# A nanobody against a putative sigma-54 modulation protein

How does a binder grip a surface where greasy side chains sit among polar and charged ones, and exposed backbone needs hydrogen-bond partners? That is the problem posed by our target, a putative sigma-54 modulation protein from Vibrio caribbeanicus.

Here is the target: MKINITGKNIEVTSAIRTHIESKFKKLEKWQADIISCQTSFCEEPNKQKKFEAIITVPKGQLFASAVNDDLYIAVNEVEQKLERQLNKLRHKPEARRTDKPELFEETE

And here is the starting nanobody: QVQLVESGGGLVQAGGSLRLSCAASGSSFRLLSVGWYRQAPGKQRELVAVIYSNGLTAYADSVEGRSTISSDNAKNTVYLQLSSLKPEDTAVYYCNALLADRRNSSLYYTYWGQGTQVTVSS

In silico complex, binder last:
């Protein structure tokens, strides 16, 4: 799975890249559905690290983010959130998709 | 609140071109990406193209070389240029926006427009 990785105010080191790629390997069981995976990270105030990911699939777009002192933990949280969303989408009948806006709160 | 309005659809002859627009209106959001999807009668909705806020794009194989997605961030508008149109491109075209709240980045929305009909005659 090809993952685009952008660091906004943090250097994208080979260690960070390897960790993201390793954790996102769990998403490969949905690889036939994943059209694009865009990720970014930045440092926020108080040494907090934010990691965001956008996955584009045939049924729409999915987003997850996490903030943690440890960027590696934030990556793990985002991957877990994306797995849950992808699993829910797989079990959702496509004929029952709504045309109304869907609000998401990332605390899940 | 956010509204998405698609426009630019219509009837066109095979080989022709159309430019579709997806305009987002509303306040207090950060536009993360816009995907153009289409759905022909009796078919599942499929992606045509997507553009991300960093300018990166991706296209479905079915429209490779025949479409260009672009954005005008000043107008919160995304365009899909379709060319060399074929009858099999006939479908309702929808834009799907991914938006984050400017004040609370833990809140995000996926939002579909109402659709614009594209009909390609042979």
């Amino acid at each position: 799975m090809k993952i685009n990785i952008t660091g906004k105010n943090i250097e994208v080191t080979s260690a960070i890249r390897t960790h993201i790629e390793s954790k996102f390997k769990k998403l490969e069981k949905w690889q036939a559905d994943i059209i694009s995976c865009q990720t970014s990270f930045c440092e926020e105030p108080n040494k907090q690290k934010k990691f965001e990911a956008i996955i584009t699939v045939p049924k729409g777009q999915l987003f997850a983010s996490a903030v943690n002192d440890d960027l590696y933990i934030a990556v793990n949280e985002v991957e877990q959130k994306l797995e849950r969303q992808l699993n829910k989408l797989r079990h959702k009948p496509e004929a029952r998709r709504t045309d109304k806006p869907e609000l998401f709160e990332e605390t899940e | 609140q956010v509204q998405l309005v698609e426009s630019g659809g219509g009837l066109v002859q095979a080989g022709g071109s159309l430019r579709l627009s997806c305009a987002a209106s509303g306040s207090s959001f950060r536009l993360l990406s816009v995907g153009w999807y289409r759905q022909a009668p009796g078919k599942q909705r499929e992606l045509v193209a997507v553009i991300y806020s960093n300018g990166l794009t991706a296209y479905a194989d079915s429209v490779e070389g025949r479409s260009t997605i672009s954005s005008d961030n000043a107008k919160n508008t995304v365009y899909l240029q379709l060319s060399s149109l074929k009858p099999e491109d006939t479908a309702v075209y929808y834009c799907n926006a991914l938006l984050a709240d400017r004040r609370n980045s833990s809140l995000y929305y996926t939002y579909w427009g109402q659709g614009t009909q594209v009909t390609v005659s042979s």

The structures are all modeled, so every effect on binding is a prediction too. Numbering runs sequentially along each chain, without an antibody scheme. Each variant is built from, and compared with, the best design so far, which we call the template.

## 1. S33D

We begin in CDR1, where Ser33 hydrogen-bonds to target Gln61. With S33D, the binder's predicted affinity falls sharply. No reliable pose emerges, so we can only infer that a carboxylate is costly to accommodate here.

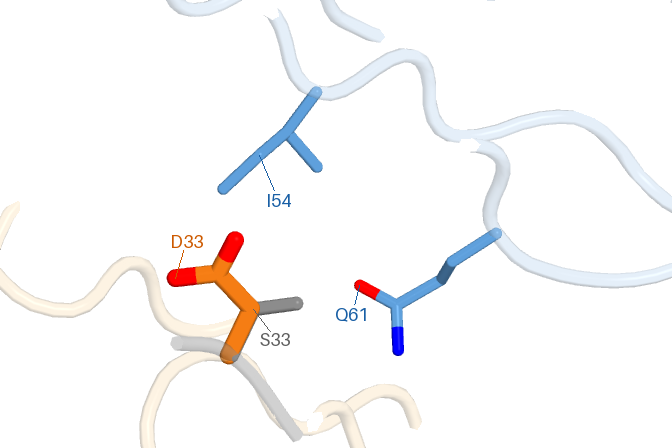
S33D laid onto the template's pose, with the old side chain gray, the new one orange, and target Ile54 and Gln61 blue. In every panel, a dashed line is a polar contact in that particular model; the description keeps to bonds found in a majority of the models.

## 2. S106G

In CDR3, Ser106 makes a backbone-to-backbone hydrogen bond with target Glu106. S106G is a predicted improvement and becomes the template. The bond survives, while binder Leu98 gains packing on target Phe104, and binder Tyr109 on target Pro101. Glycine's flexibility may help the loop settle.

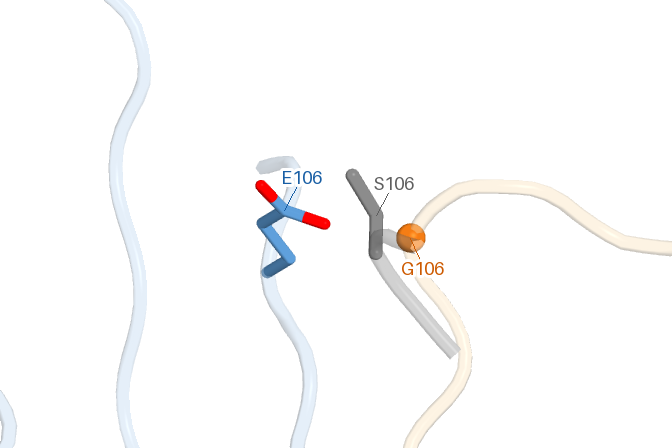
S106G beside target Glu106.

## 3. G106F

Now Gly106, bonded to the backbone of target Glu106, receives a ring. In the model, G106F makes the binder less sticky. Phenylalanine keeps the bond and packs on Glu106, but binder Val50 loses target Thr56, and binder Tyr108 loses target Lys50. The added contact may come at the expense of useful flexibility.

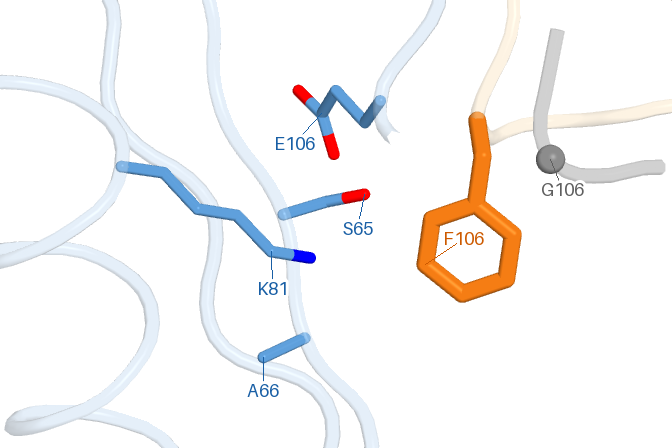
G106F with target Ser65, Ala66, Lys81 and Glu106.

## 4. Y111N

Tyr111, in CDR3, rests against target Lys100 and Pro101. Modeled engagement of the target by the Y111N variant wanes greatly. Asparagine only grazes Lys100, and the pose shifts. The ring probably provides a broad surface for the proline that a small amide cannot.

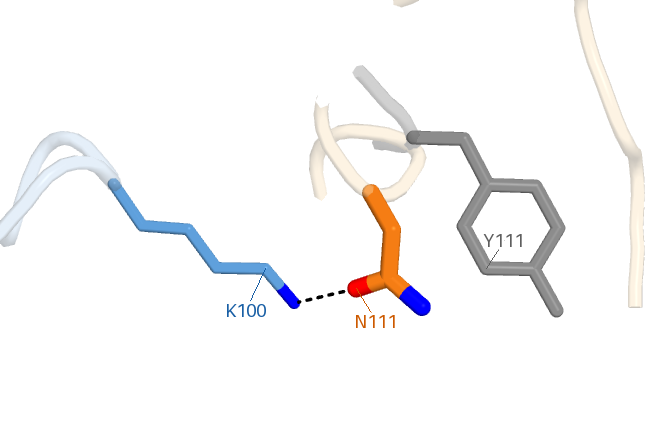
Y111N near target Lys100, with the old binder laid onto the new pose.

## 5. L32R/T110S

Leu32 in CDR1 touches target Phe63. Thr110 in CDR3 packs on target Gln61 and Phe104 and pairs with the backbone of Glu102. Predicted affinity for L32R/T110S stays about the same, so we keep the template.

Arg32 forms a salt bridge with target Glu52 and touches Ile54, while Ser110 retains the backbone bond and the Phe104 contact. Each mutation may be neutral, or their effects may cancel.

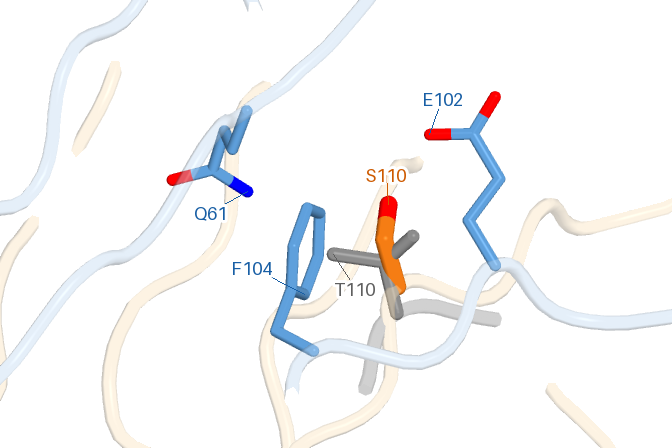
T110S with target Gln61, Glu102 and Phe104.

## 6. S33D

Ser33 still hydrogen-bonds to target Gln61 in the Gly106 template. What we model here is S33D on that background, and it appears to impair binding severely. Again there is no trustworthy pose, suggesting a problem that the CDR3 glycine does not relieve.

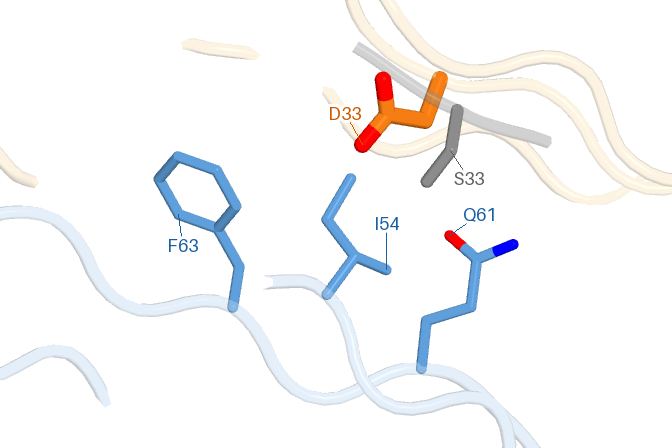
S33D with target Ile54, Gln61 and Phe63.

## 7. Y109N

Tyr109, in CDR3, lies against target Pro101 and Leu103. With Y109N, computed affinity falls. Asparagine merely brushes target Glu102 and Leu103, and is probably too short and polar to cover this hydrophobic patch.

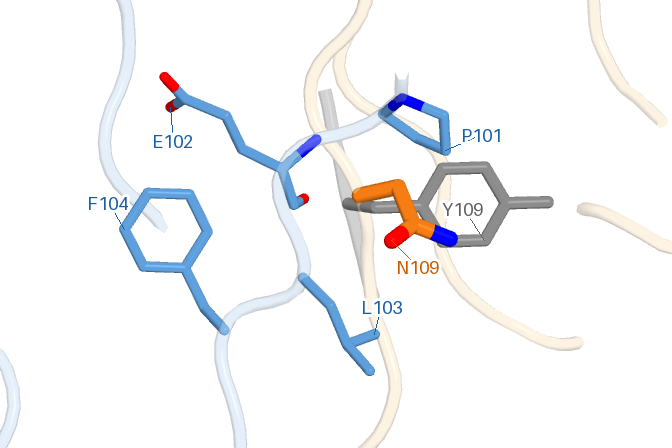
Y109N with target Pro101, Glu102, Leu103 and Phe104.

## 8. Y108L

Next door, Tyr108 packs on target Phe63, Phe104 and Glu106, hydrogen-bonds to Lys50 and Glu106, and pairs with the backbone of Phe104. Y108L is a predicted regression from the template. Leucine keeps only Phe63, and the pose moves. Tyrosine seems to tie separate target strands together in a way leucine cannot.

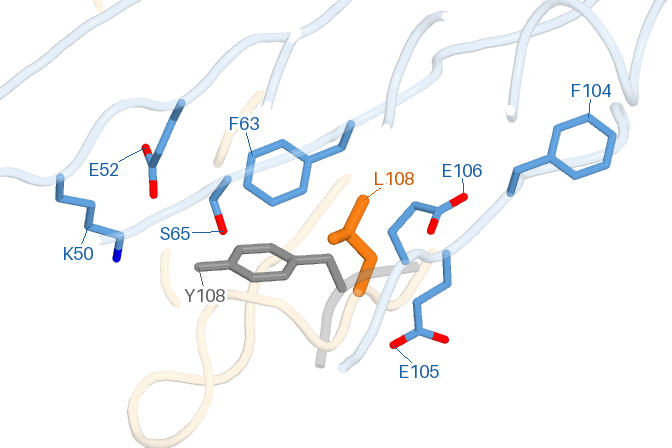
Y108L with target residues including Lys50, Phe63, Phe104 and Glu106.

## 9. L98Y

Leu98, in CDR3, sits among target Ile54, Phe63 and Phe104. L98Y renders the modeled binder less sticky. Tyrosine packs on target Gln61 instead, the pose shifts, and binder Leu32 loses Phe63. This hydrophobic cluster likely suits a compact aliphatic side chain better than a long, polar-tipped ring.

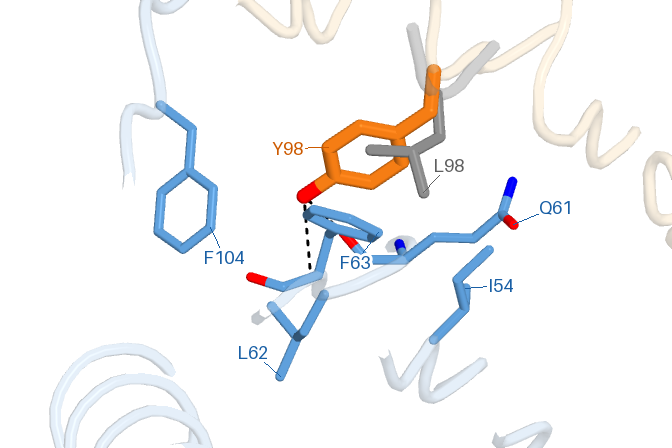
L98Y with target Ile54, Gln61, Leu62, Phe63 and Phe104.

## 10. S33K/G106Y

Here we change both Ser33, the partner of target Gln61, and Gly106, the backbone partner of target Glu106. Predicted engagement by S33K/G106Y drops steeply, and no dependable pose remains. Both mutations add bulk where small residues seem preferred, but we cannot apportion the loss.

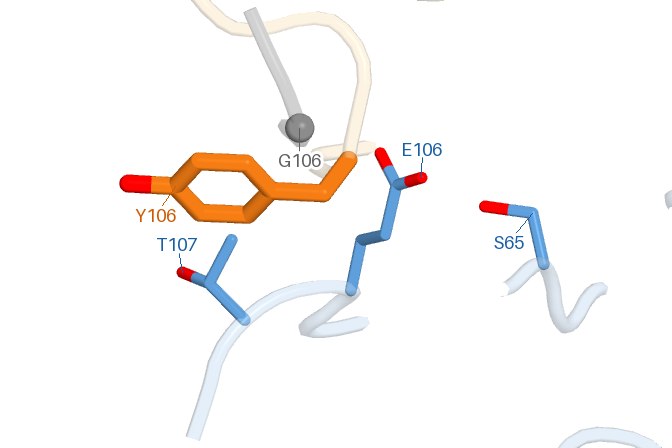
G106Y laid onto the template's pose, with target Ser65, Glu106 and Thr107.

## 11. T110E

We return to Thr110, which contacts target Gln61 and Phe104 and the backbone of Glu102. Predicted affinity for T110E goes down. Glutamate reaches the backbone of Gln61, but gives up the original pairing and sits close to the negative Glu102. Serine kept that pairing, so charge repulsion or extra length is a plausible cause.

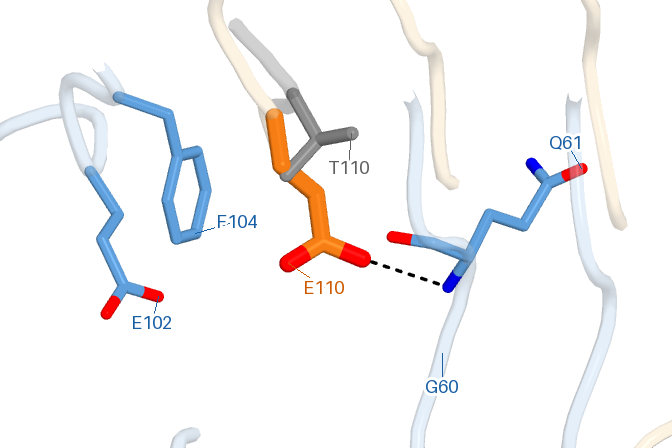
T110E with target Gly60, Gln61, Glu102 and Phe104.

## 12. Y52H

In CDR2, Tyr52 hydrogen-bonds to target Ser36 and Thr56 and packs on Ser36, Gln38 and Ile54. We model Y52H, and it appears to impair binding. Histidine keeps the Ser36 bond and the packing on Gln38 and Ile54, but loses Thr56, presumably because it lacks tyrosine's reach.

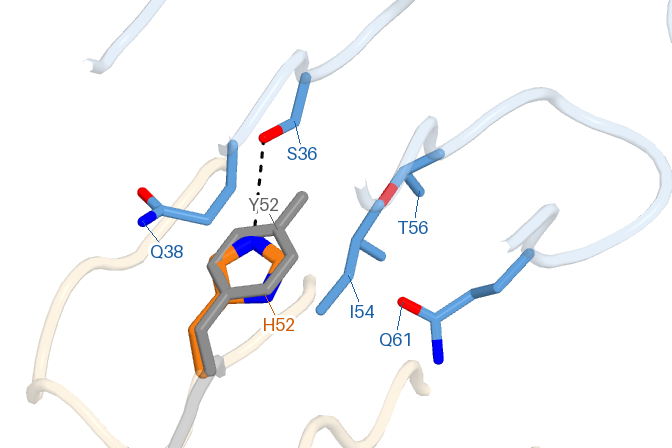
Y52H with target Ser36, Gln38, Ile54, Thr56 and Gln61.

## 13. N54W/L98E

Binder Asn54, in CDR2, skims target Thr6 and Gln38, while Leu98 meets target Ile54, Phe63 and Phe104. With N54W/L98E, expected affinity plunges, and the model finds no convincing pose. Burying a charge in that cluster is a likely penalty, although the tryptophan could also contribute.

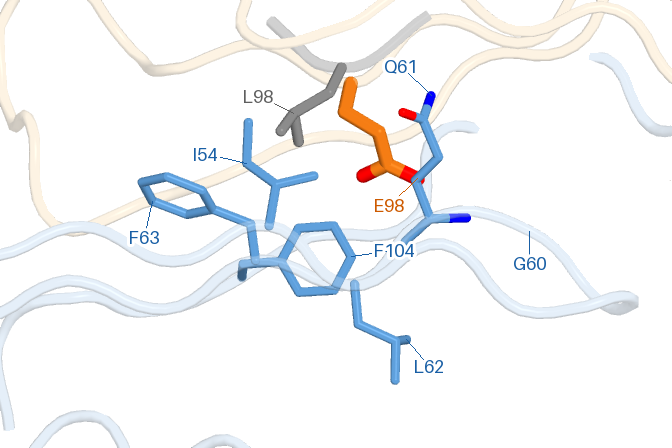
L98E laid onto the template's pose, with target residues including Ile54, Phe63 and Phe104.

## 14. L56N

Binder Leu56, in CDR2, leans on target Asn4. L56N is a computed improvement and joins S106G in the template. Asparagine hydrogen-bonds to target Asn4 and Gln38, suggesting that these amides prefer a polar partner. The framework adjusts too: binder Leu47 gains packing and a backbone bond with target Pro58, while binder Tyr37 loses its bonds to target Val57 and Gly60.

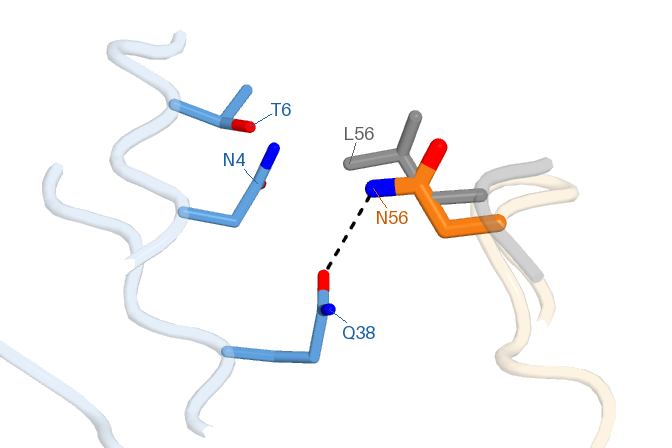
L56N with target Asn4, Thr6 and Gln38.

## 15. R30Q/Y108V

Arg30, in CDR1, forms a salt bridge with target Glu52, close to the like charges of Lys8 and Lys50. Binder Tyr108 now contacts target Leu62, Phe63, Gln85, Phe104 and Glu106. R30Q/Y108V is predicted to make the binder less sticky.

Gln30 has no lasting contact, and Val108 keeps only Phe63 and the backbone bond to Phe104. Losing the ring probably matters, as with Y108L, but this pair does not isolate it.

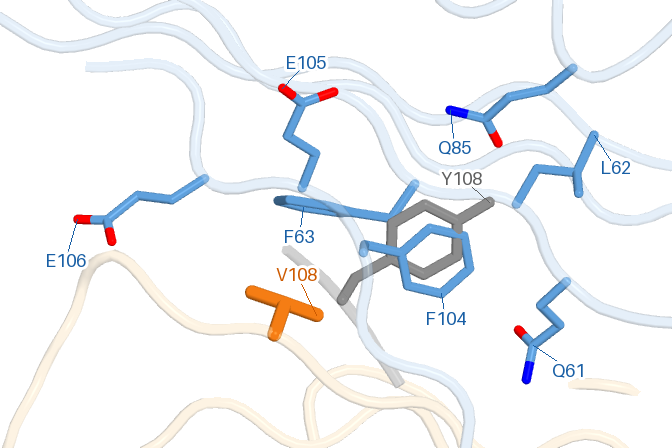
Y108V with target residues including Leu62, Phe63, Gln85 and Phe104.

## 16. S33M/Y109E

Ser33 bonds to target Gln61, and Tyr109 covers target Leu103. Modeled engagement by S33M/Y109E weakens drastically. Methionine touches Gln61 without the hydrogen bond, and Glu109 finds no stable partner. Either the lost bond or the lost hydrophobic cover could be responsible, or both.

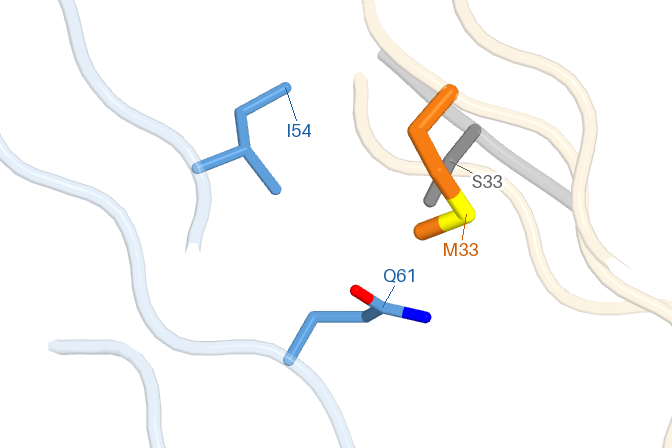
S33M with target Ile54 and Gln61.

## 17. S105H/Y109D

In CDR3, Ser105 lightly touches target Ser65 and Glu106, while Tyr109 rests on target Leu103. Predicted affinity for S105H/Y109D goes far down. His105 hardly reaches target Lys50, Asp109 makes no steady contact, and the pose shifts. Every replacement of Tyr109 has given up the Leu103 packing, which points toward that position without clearing the histidine.

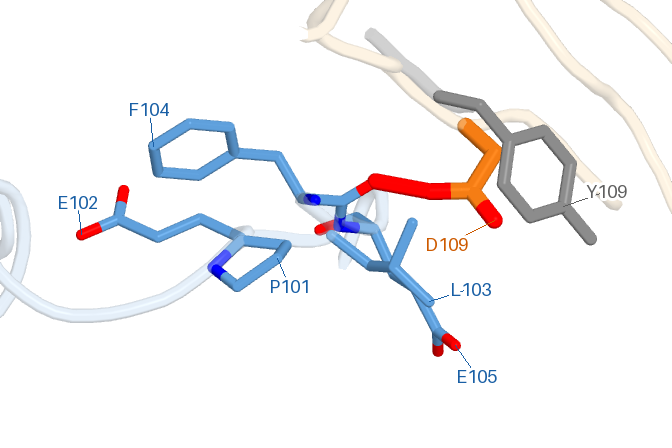
Y109D with the target stretch from Pro101 to Glu105.

## 18. F29G/N96G

Phe29, in CDR1, has no persistent target contact, and Asn96, in CDR3, now only grazes target Gln61. We model F29G/N96G, and it appears to enhance binding, so both mutations enter the template.

Neither glycine holds a steady contact. Binder Tyr108 gains a bond to the backbone of target Phe63, while binder Thr110 loses target Phe104. These contacts do not clearly explain the gain, and neither mutation can take sole credit.

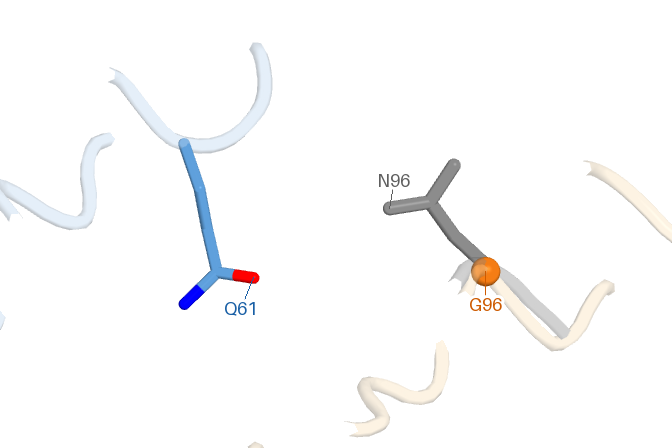
N96G near target Gln61.

## 19. R30S

Arg30 still pairs with target Glu52, near target Lys8 and Lys50. With R30S, predicted affinity stays about where it was, and the template stands. Serine makes no regular contact, while binder Trp112 and Gln114 gain hydrogen bonds to target Glu102 and Asp99, respectively. The nearby lysines may have offset much of the salt bridge's value.

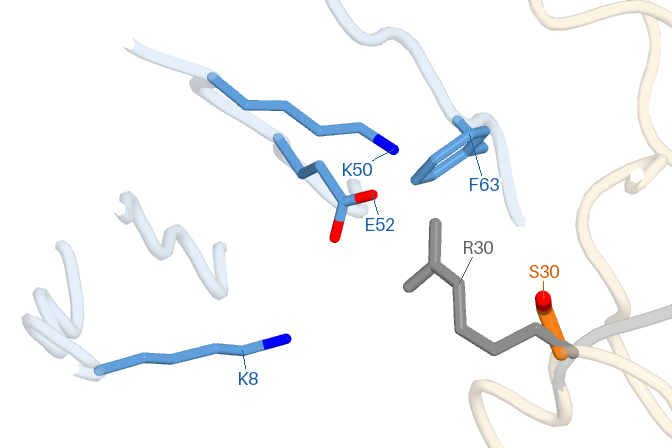
R30S with target Lys8, Lys50, Glu52 and Phe63.

## What this target wants

The best design carries F29G/L56N/N96G/S106G. It has a confidently modeled interface and is predicted to bind far better than the start.

Here is its sequence: QVQLVESGGGLVQAGGSLRLSCAASGSSGRLLSVGWYRQAPGKQRELVAVIYSNGNTAYADSVEGRSTISSDNAKNTVYLQLSSLKPEDTAVYYCGALLADRRNSGLYYTYWGQGTQVTVSS

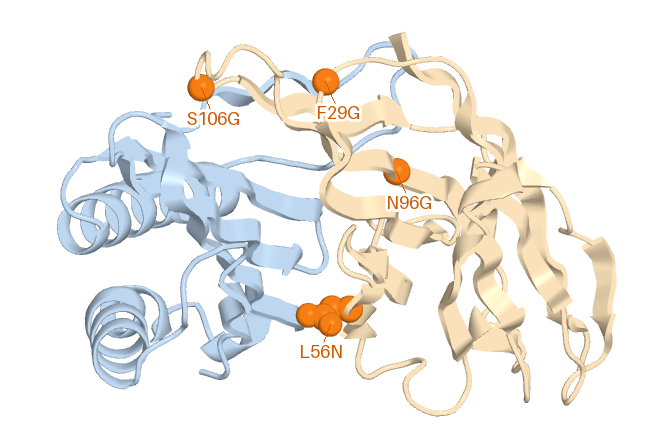
The final complex, with the target pale blue, the binder pale orange, and side chains that differ from the start as orange spheres.

The predictions favor a CDR3 that runs along the target from Pro101 to Glu106, pairing backbones through binder positions 106, 108 and 110. Tyrosines supply the packing: Tyr108 bridges target Phe63 and Phe104, Tyr109 covers target Leu103, and Tyr111 rests on target Pro101. Glycine is favored at binder position 106, and a small neutral residue at 110.

Across the target's other strands, the models favor aliphatic Leu98 against target Ile54, small polar Ser33 beside target Gln61, Tyr52 reaching target Ser36 and Thr56, and Asn56 meeting target Asn4 and Gln38. Glycines at binder positions 29 and 96 are favored as a pair, while the Arg30 salt bridge appears dispensable.

What should we avoid in the binder? The predictions argue against charge or bulk at 33, a ring at 98 or 106, shortening those interface tyrosines, and acidic side chains at 98, 109 or 110, though some of that evidence comes only from paired mutations.